The target is a type III toxin-antitoxin system toxin of the ToxN/AbiQ family, from Bacillota.

Target sequence: MRLLEEDIRKTTPILCEIQRDYIKYMHDADWRVSVKYNNRKFVGLAVQINGRMFVVPLTSQTTKERIARGKKKRSAVITTFLKVAGEEIANLLHNNMFPVPDSQIKPIQIDPKIDTYLANEERQIRKKWVEINTKSIAVYRERYDKESRNYYFFNKTCCDFKKLEIECDRWEREHNISSTL

Starting minibinder sequence: MKKKLTKKEFAKKWAKLLRYLDENDGVDSYNELTPEMKKIVLELISQPDAAIFFADFEDMTKEEIEEFANQ

Predicted complex (target, then binder):
């Protein structure tokens, strides 16, 4: 896998939602793409992976909330913990990222006068966007690196990104056929 | 050429990138990085243990990462 500067998007949605029917399509190909993502916020990557836009699910469920529910802290190998002043505000789930056609991305419209929480969240993500992209690329690469000490952990916990790339391409072909009639 | 970095060497380069990002408030895309910073990004992601090292540093500040790198 290589980063190519010509693969970098001119405009990248920092926060977006994904069309419900597309999420279902991805879920059918890999159950690790959750159908509960229908109303979920995603972070769009600035760097294309293999010429495709990837999105990373964002959850507001903090580590404190998970522990209160009897669950463990998410693994930092596959998770980015978004913090403000040492306090966790959201988690980014790199292991559940997936490719999305541009037509299926719904950028979130933020009015900073009304949506002050969302505007602050977007600003914090923007400040860490390079780090988020870098970690996403590392997770993708190590998912298929048989020399990685954690190869089986990545294989078990991450989506099959390469399979989902094939299915993303198939989705685009099938939906373009409808438009020609 | 991919040179394998020790954890301390990785930490030193990671902290340099983090300090650059902090000092350049408003850098929010790969295209806005200097050639030096892009080279650091590519070197770090090419490491076989990159995700493990990022996980080890997740709860550390850039100052703590720098201290670790300089031990």

All structures and outcomes here are computed rather than measured, with each effect inferred by comparing predicted interfaces.

## Round 1: position 54

Leucine in place of Phe54, in the binder's third helix, is computed to be favorable. Both side chains rest against the target's Thr134 and Lys135, so the smaller, aliphatic leucine may simply fit that surface better. Elsewhere, binder Trp14 gains contact with target Val130 as binder Leu33 loses it. This variant becomes the working design.

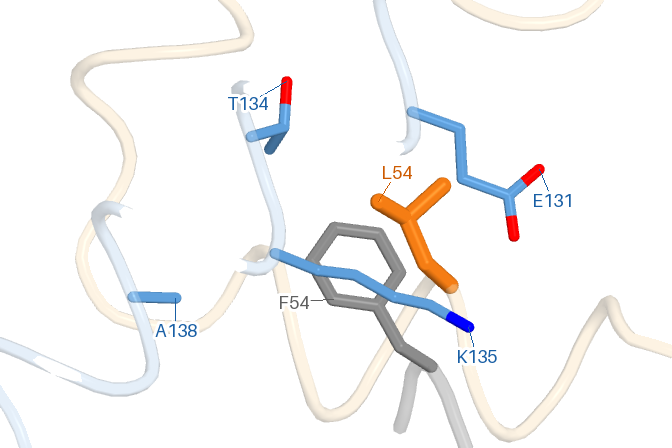
Leucine (orange) in place of Phe54 (gray), with target Glu131, Thr134, Lys135 and Ala138 in blue. Each close-up shows one of several predicted models, with close polar atoms joined by dashes; a bond that most other predictions lack is treated as absent in the text.

## Round 2: position 51

With lysine in place of Ala51, also in the third helix, the binder is less likely to bind, by the model. Alanine only grazes target Val77, Ala138 and Glu142, whereas lysine presses against these and Phe154 and forms a salt bridge with Glu142. Confining a long, charged side chain among mostly nonpolar neighbors may cost more than the bridge returns. Ala51 stays.

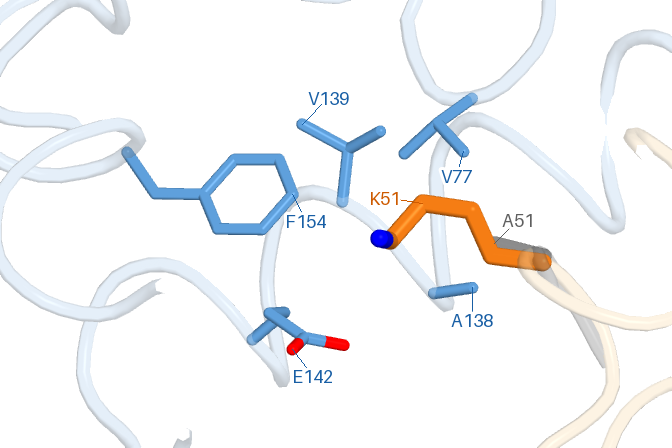
Lysine in place of Ala51, with target Val77, Ala138, Glu142 and Phe154.

## Round 3: position 52

Phenylalanine in place of Ile52, the next residue along, is computed to be favorable. Isoleucine makes only glancing contact with target Glu142, while the ring lies against Val77, Glu142, Arg149, Asn150 and Phe154. A broad aromatic face probably covers target surface that the shorter side chain cannot reach. Phe52 joins the working design.

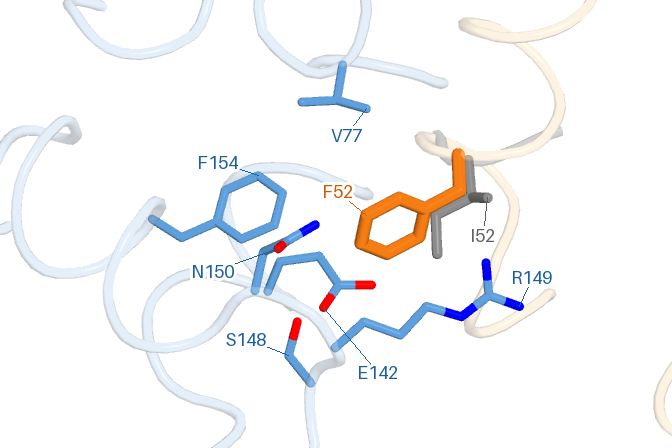
Phenylalanine in place of Ile52, with target Val77, Glu142, Arg149, Asn150 and Phe154.

## Round 4: position 50

Phenylalanine in place of Ala50, early in the third helix, is computed to be unfavorable. The ring turns alanine's light contact with target Thr134 and Ala138 into full packing, but binder Leu17, Asp28 and Phe52 lose their packing against target Val130, Arg126 and Glu142, respectively. The added bulk may wedge the surfaces apart, and the working design keeps alanine.

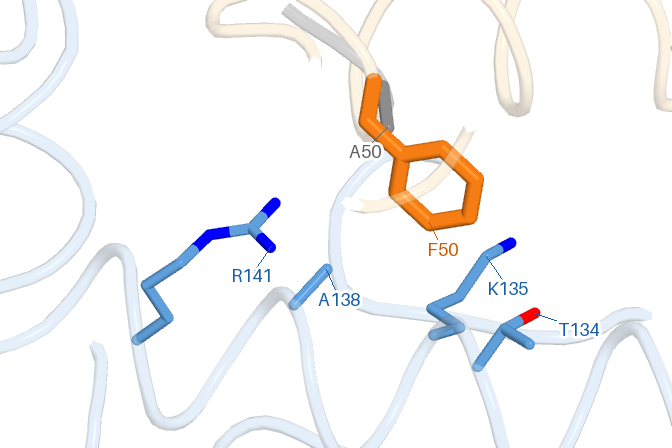
Phenylalanine in place of Ala50, with target Thr134, Lys135, Ala138 and Arg141.

## Round 5: position 54

Tryptophan in place of Leu54 makes binding less likely, by the model. It keeps leucine's contacts with target Thr134 and Lys135 and adds Glu131. However, binder Tyr30 parts from target Trp129, and binder Ile45 from target Ile137. As with the original phenylalanine, a large ring seems harder to accommodate here than leucine, which is retained.

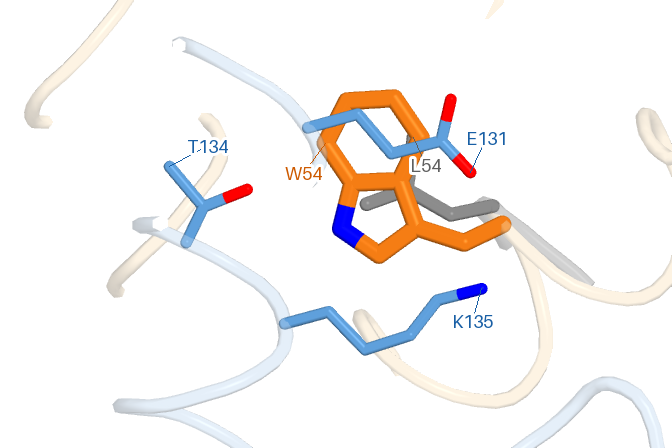
Tryptophan in place of Leu54, with target Glu131, Thr134 and Lys135.

## Round 6: position 33

Lysine in place of Leu33, in the loop after the binder's first helix, is computed to be about neutral. Leucine sits against target Trp129, while lysine only brushes Trp129 and Val130. Since weakening this hydrophobic contact changes so little, it probably contributes little. The working design keeps Leu33.

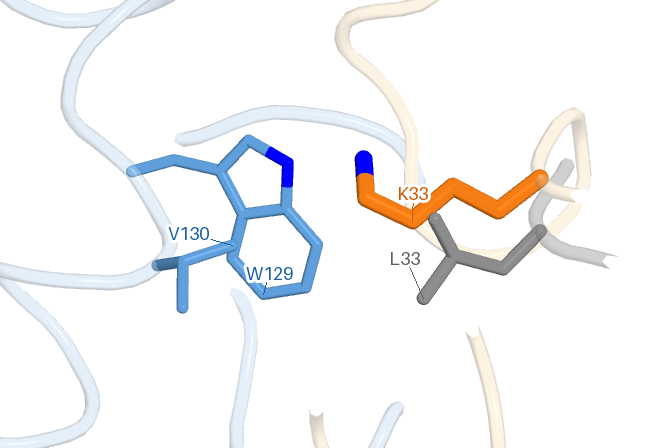
Lysine in place of Leu33, with target Trp129 and Val130.

## Round 7: position 54

Serine in place of Leu54 is computed to be strongly unfavorable. Leucine's packing against target Thr134 and Lys135 shrinks to a faint contact with Lys135, and a new salt bridge from binder Asp25 to target Lys127 does not compensate. Threonine's methyl group and lysine's carbon chain offer nonpolar surface, which a small, polar serine probably leaves uncovered. Leucine stays.

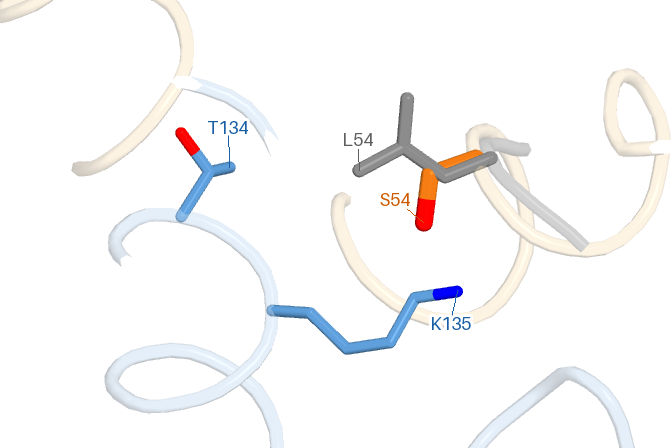
Serine in place of Leu54, with target Thr134 and Lys135.

## Round 8: position 29

With tryptophan in place of the loop residue Ser29, the binder is about as likely to bind as before, by the model. Serine skims target Thr12 and Trp129, and tryptophan settles against Thr12. That small, polar partner may bury too little of the ring to matter. The substitution is not carried forward.

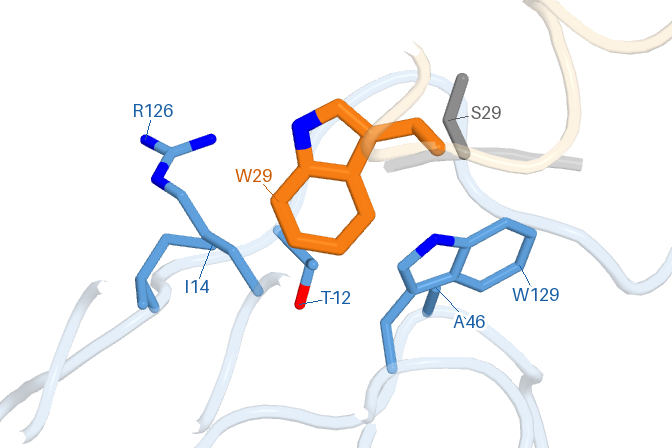
Tryptophan in place of Ser29, with target Thr12, Ile14, Ala46, Arg126 and Trp129.

## Round 9: position 32

Lysine in place of Glu32, in the same loop, is computed to be favorable. Neither residue makes lasting contact with the target, so local contacts do not explain the result. A salt bridge appears elsewhere, between binder Glu58 and target Lys83, but its link to this charge reversal is unclear. Lys32 enters the working design.

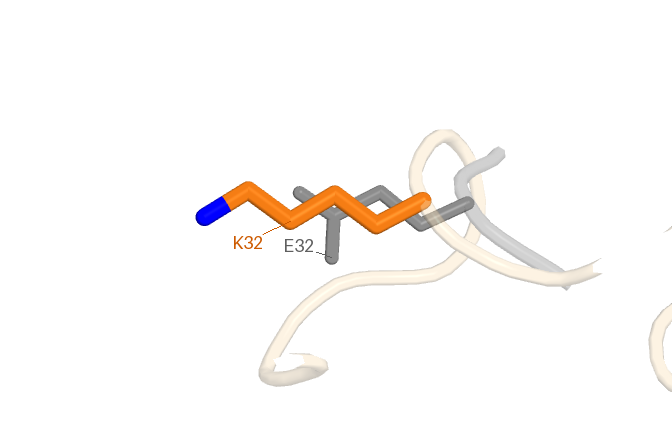
Lysine in place of Glu32, with no target residue near enough to be shown.

## Round 10: position 55

Phenylalanine in place of Ala55, in the third helix, leaves the binder far less likely to bind, by the model. Both residues contact target Ala76 and Val77, so the partners alone do not account for the drop. Possibly the helix approaches this target loop closely enough to suit a methyl group but not a ring. Ala55 is kept.

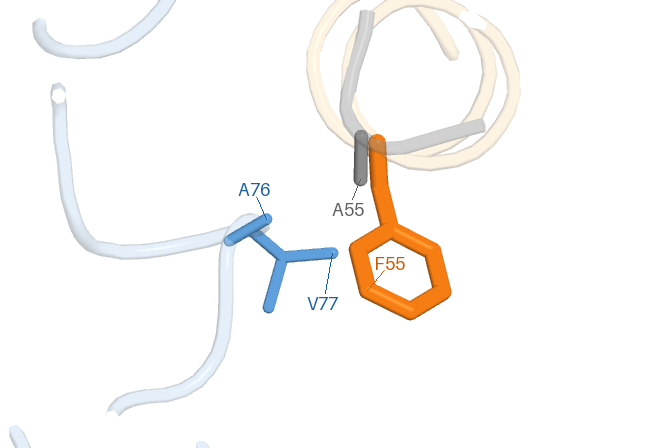
Phenylalanine in place of Ala55, with target Ala76 and Val77.

## Round 11: positions 21 and 28

Valine in place of Leu21 in the first helix, together with tryptophan in place of Asp28 in the following loop, is computed to be favorable. Leucine hardly reaches target Lys127, whereas valine nestles against the hydrophobic Trp129 and Val130. Tryptophan gives up aspartate's packing and salt bridge with target Arg126 and only grazes Ala46 and Trp129.

The binder also shifts, bringing its Trp14, Leu18 and Tyr30 against target Thr134, Glu131 and Val47, respectively. The benefit may come from this reseating, though neither substitution can be credited alone. Both pass into the working design.

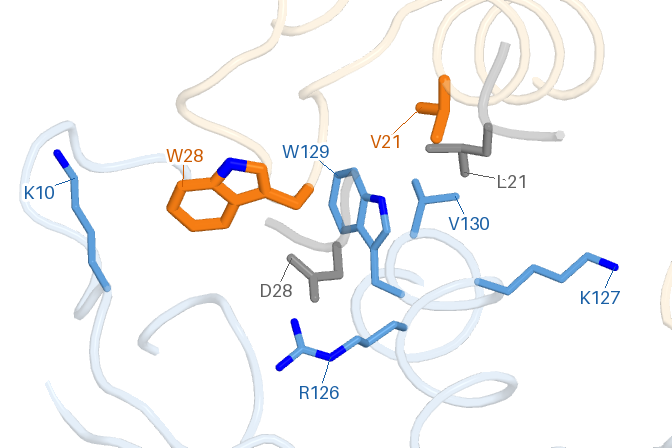
Valine in place of Leu21 and tryptophan in place of Asp28, with target Arg126, Lys127, Trp129 and Val130.

## Round 12: position 31

Lysine in place of the loop residue Asn31 is computed to be strongly unfavorable. Asparagine hydrogen-bonds to the backbone of target Glu6, while lysine finds no stable partner. The backbone hydrogen bond from binder Ala50 to target Glu142 also disappears. The short amide probably pins the loop in a way a long, flexible lysine cannot, and Asn31 stays.

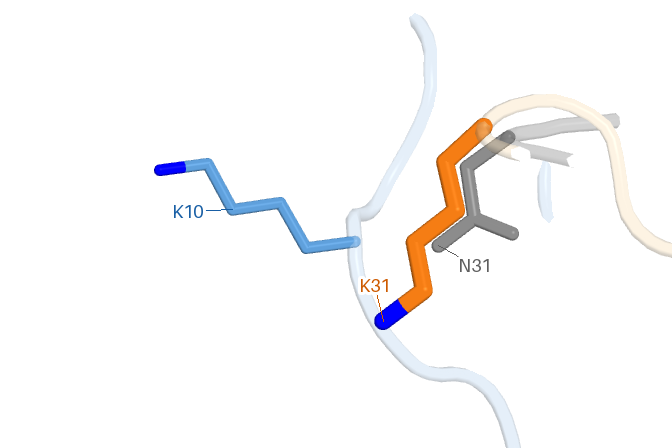
Lysine in place of Asn31, with target Lys10 and the previous binder overlaid on the new pose.

## Round 13: position 30

With arginine in place of Tyr30, binding is much less likely, by the model. In the working design, this loop tyrosine lies among target Val47, Trp129, Asn133 and Ile137 and hydrogen-bonds to the backbone and side chain of Thr134. Arginine loses all of this and merely brushes target Ile8. The site appears to suit a ring tipped with a hydroxyl better than a flexible, charged chain. Tyr30 is retained.

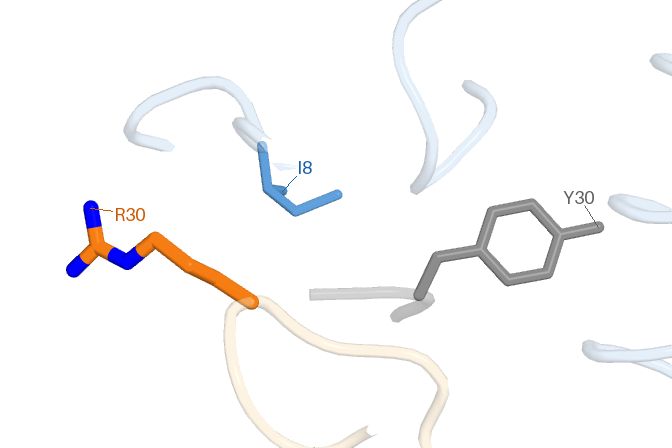
Arginine in place of Tyr30, with target Ile8 and the previous binder overlaid on the new pose.

## Round 14: positions 28 and 30

Glutamate in place of Trp28 and phenylalanine in place of Tyr30 are together computed to be strongly unfavorable. Glutamate trades tryptophan's light contacts for packing against target Thr12 and a salt bridge with Arg126. Phenylalanine meets target Ile8 and Trp129, losing Val47, Asn133, Ile137 and the hydrogen bonds to Thr134. The missing hydroxyl is a plausible cause, but the pairing prevents a firm assignment. Neither substitution is kept.

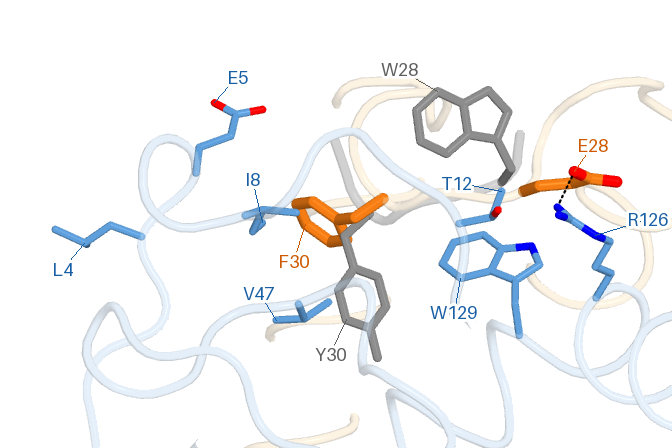
Glutamate in place of Trp28 and phenylalanine in place of Tyr30, with target Ile8, Thr12, Arg126 and Trp129.

## Round 15: position 48

Tyrosine in place of Pro48, in the loop before the third helix, makes the binder far less likely to bind, by the model. Proline rests against target Glu147, and its backbone hydrogen-bonds to Ser148. Tyrosine instead contacts and hydrogen-bonds to target Asp145, while binder Tyr30 loses target Val47 and Ile137. Proline's rigidity may help position the wider interface, and it remains in the working design.

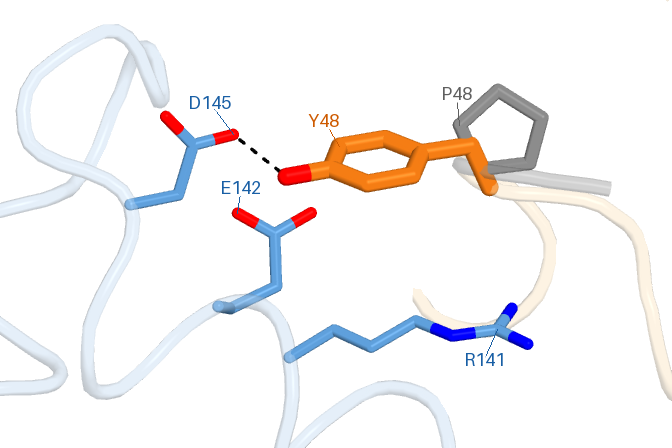
Tyrosine in place of Pro48, with target Arg141, Glu142 and Asp145 and the previous binder overlaid on the new pose.

## Round 16: position 17

Phenylalanine in place of Leu17, in the first helix, is computed to be strongly unfavorable. Either residue contacts target Val130, but with the ring the binder moves: its Trp14, Leu18 and Val21 separate from target Thr134, Glu131 and Trp129, respectively. The extra volume seems to disturb how the whole helix sits. Leu17 stays.

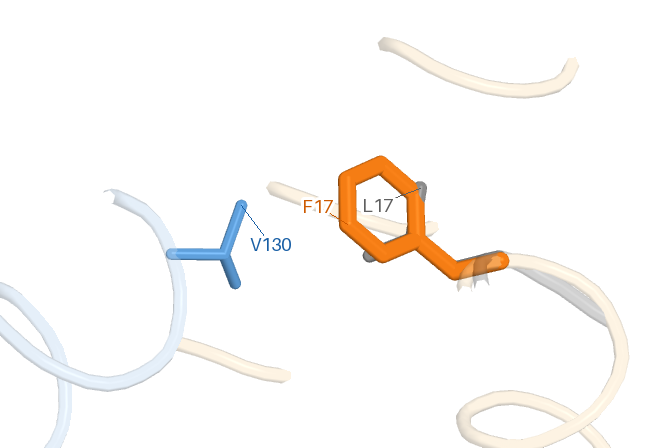
Phenylalanine in place of Leu17, with target Val130 and the previous binder overlaid on the new pose.

## Round 17: positions 17 and 30

A binder with glutamine in place of Leu17 and tryptophan in place of Tyr30 is less likely to bind, by the model. Glutamine preserves the contact with target Val130. Tryptophan leaves tyrosine's site around target Thr134 to lie against Glu5 and Ile8, hydrogen-bonding to Glu5. This relocation could be responsible, as could a polar amide beside the target's valine. The working design is unchanged.

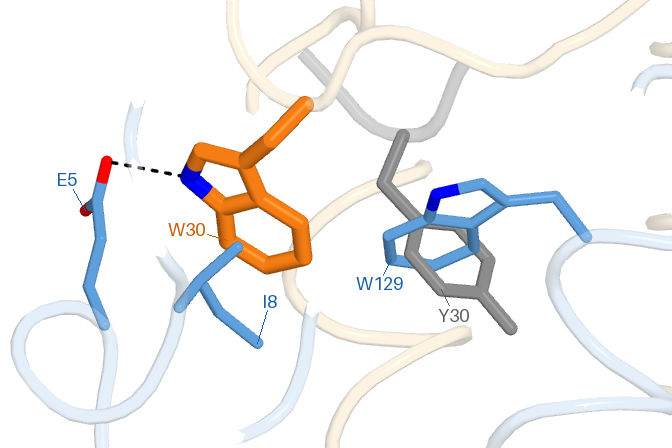
Tryptophan in place of Tyr30, with target Glu5, Ile8 and Trp129 and the previous binder overlaid on the new pose.

## Round 18: positions 46 and 54

Tryptophan in place of Ser46 in the second helix, combined with glutamine in place of Leu54, is computed to be strongly unfavorable. Serine skims target Arg141, whereas tryptophan leans on Arg2 and Leu3. Glutamine abandons target Thr134 and Lys135 for Glu131. The binder shifts, drawing its Val21 away from target Trp129 and Val130 and placing its Glu58 near the target's like-charged Glu131. A penalty for polarity at position 54 would agree with the serine result, but tryptophan may also contribute. Neither is adopted.

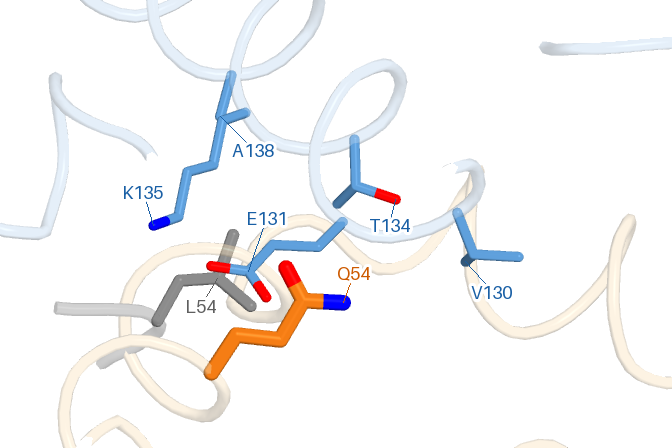
Glutamine in place of Leu54, with target Glu131, Thr134 and Lys135.

## The final design

The highest-ranked variant is the working design from round 11, which carries Val21, Trp28, Lys32, Phe52 and Leu54. By the model, it is far more likely to bind than the starting design, and its interface is predicted with confidence.

Final sequence: MKKKLTKKEFAKKWAKLLRYVDENDGVWSYNKLTPEMKKIVLELISQPDAAFFLADFEDMTKEEIEEFANQ

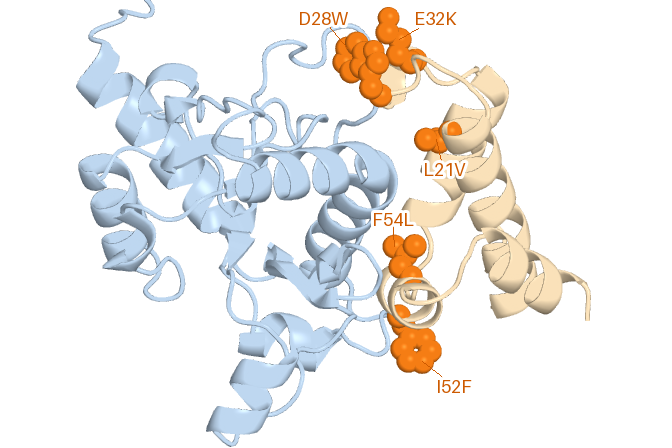
The final complex, with the target in pale blue, the binder in pale orange and side chains that differ from the start as orange spheres.

## What this target wants from a binder

The predictions favor closely fitted hydrophobic side chains along the target helix that includes Trp129, Val130 and Thr134. Binder Trp14, Leu17, Leu18, Val21, Ile45 and Leu54 supply this packing, and leucine is preferred at position 54 over both larger rings and serine. In the binder's loops, they favor Tyr30 for its combined packing and hydrogen bonding, Asn31 for its bond to the target backbone, and proline at position 48.

In the third helix, the model prefers an aromatic ring at position 52, which in the final complex lies against target Arg149, and small alanines at positions 50, 51 and 55. Acidic binder residues complete the predicted interface, though none is varied here: Asp49 pairs with target Arg149, Glu58 with Lys128 and Lys135, and Asp59 with Lys83. Lysine is favored over glutamate at binder position 32 for no evident structural reason, and Val21 and Trp28 are supported only as a pair.

The predictions argue against aromatic bulk at binder positions 17, 48, 50, 54 and 55, long positive side chains at 30, 31 and 51, and a small polar residue at 54. Extra contacts at one position are a poor guide by themselves, since several unfavorable substitutions add them while loosening the modelled interface elsewhere.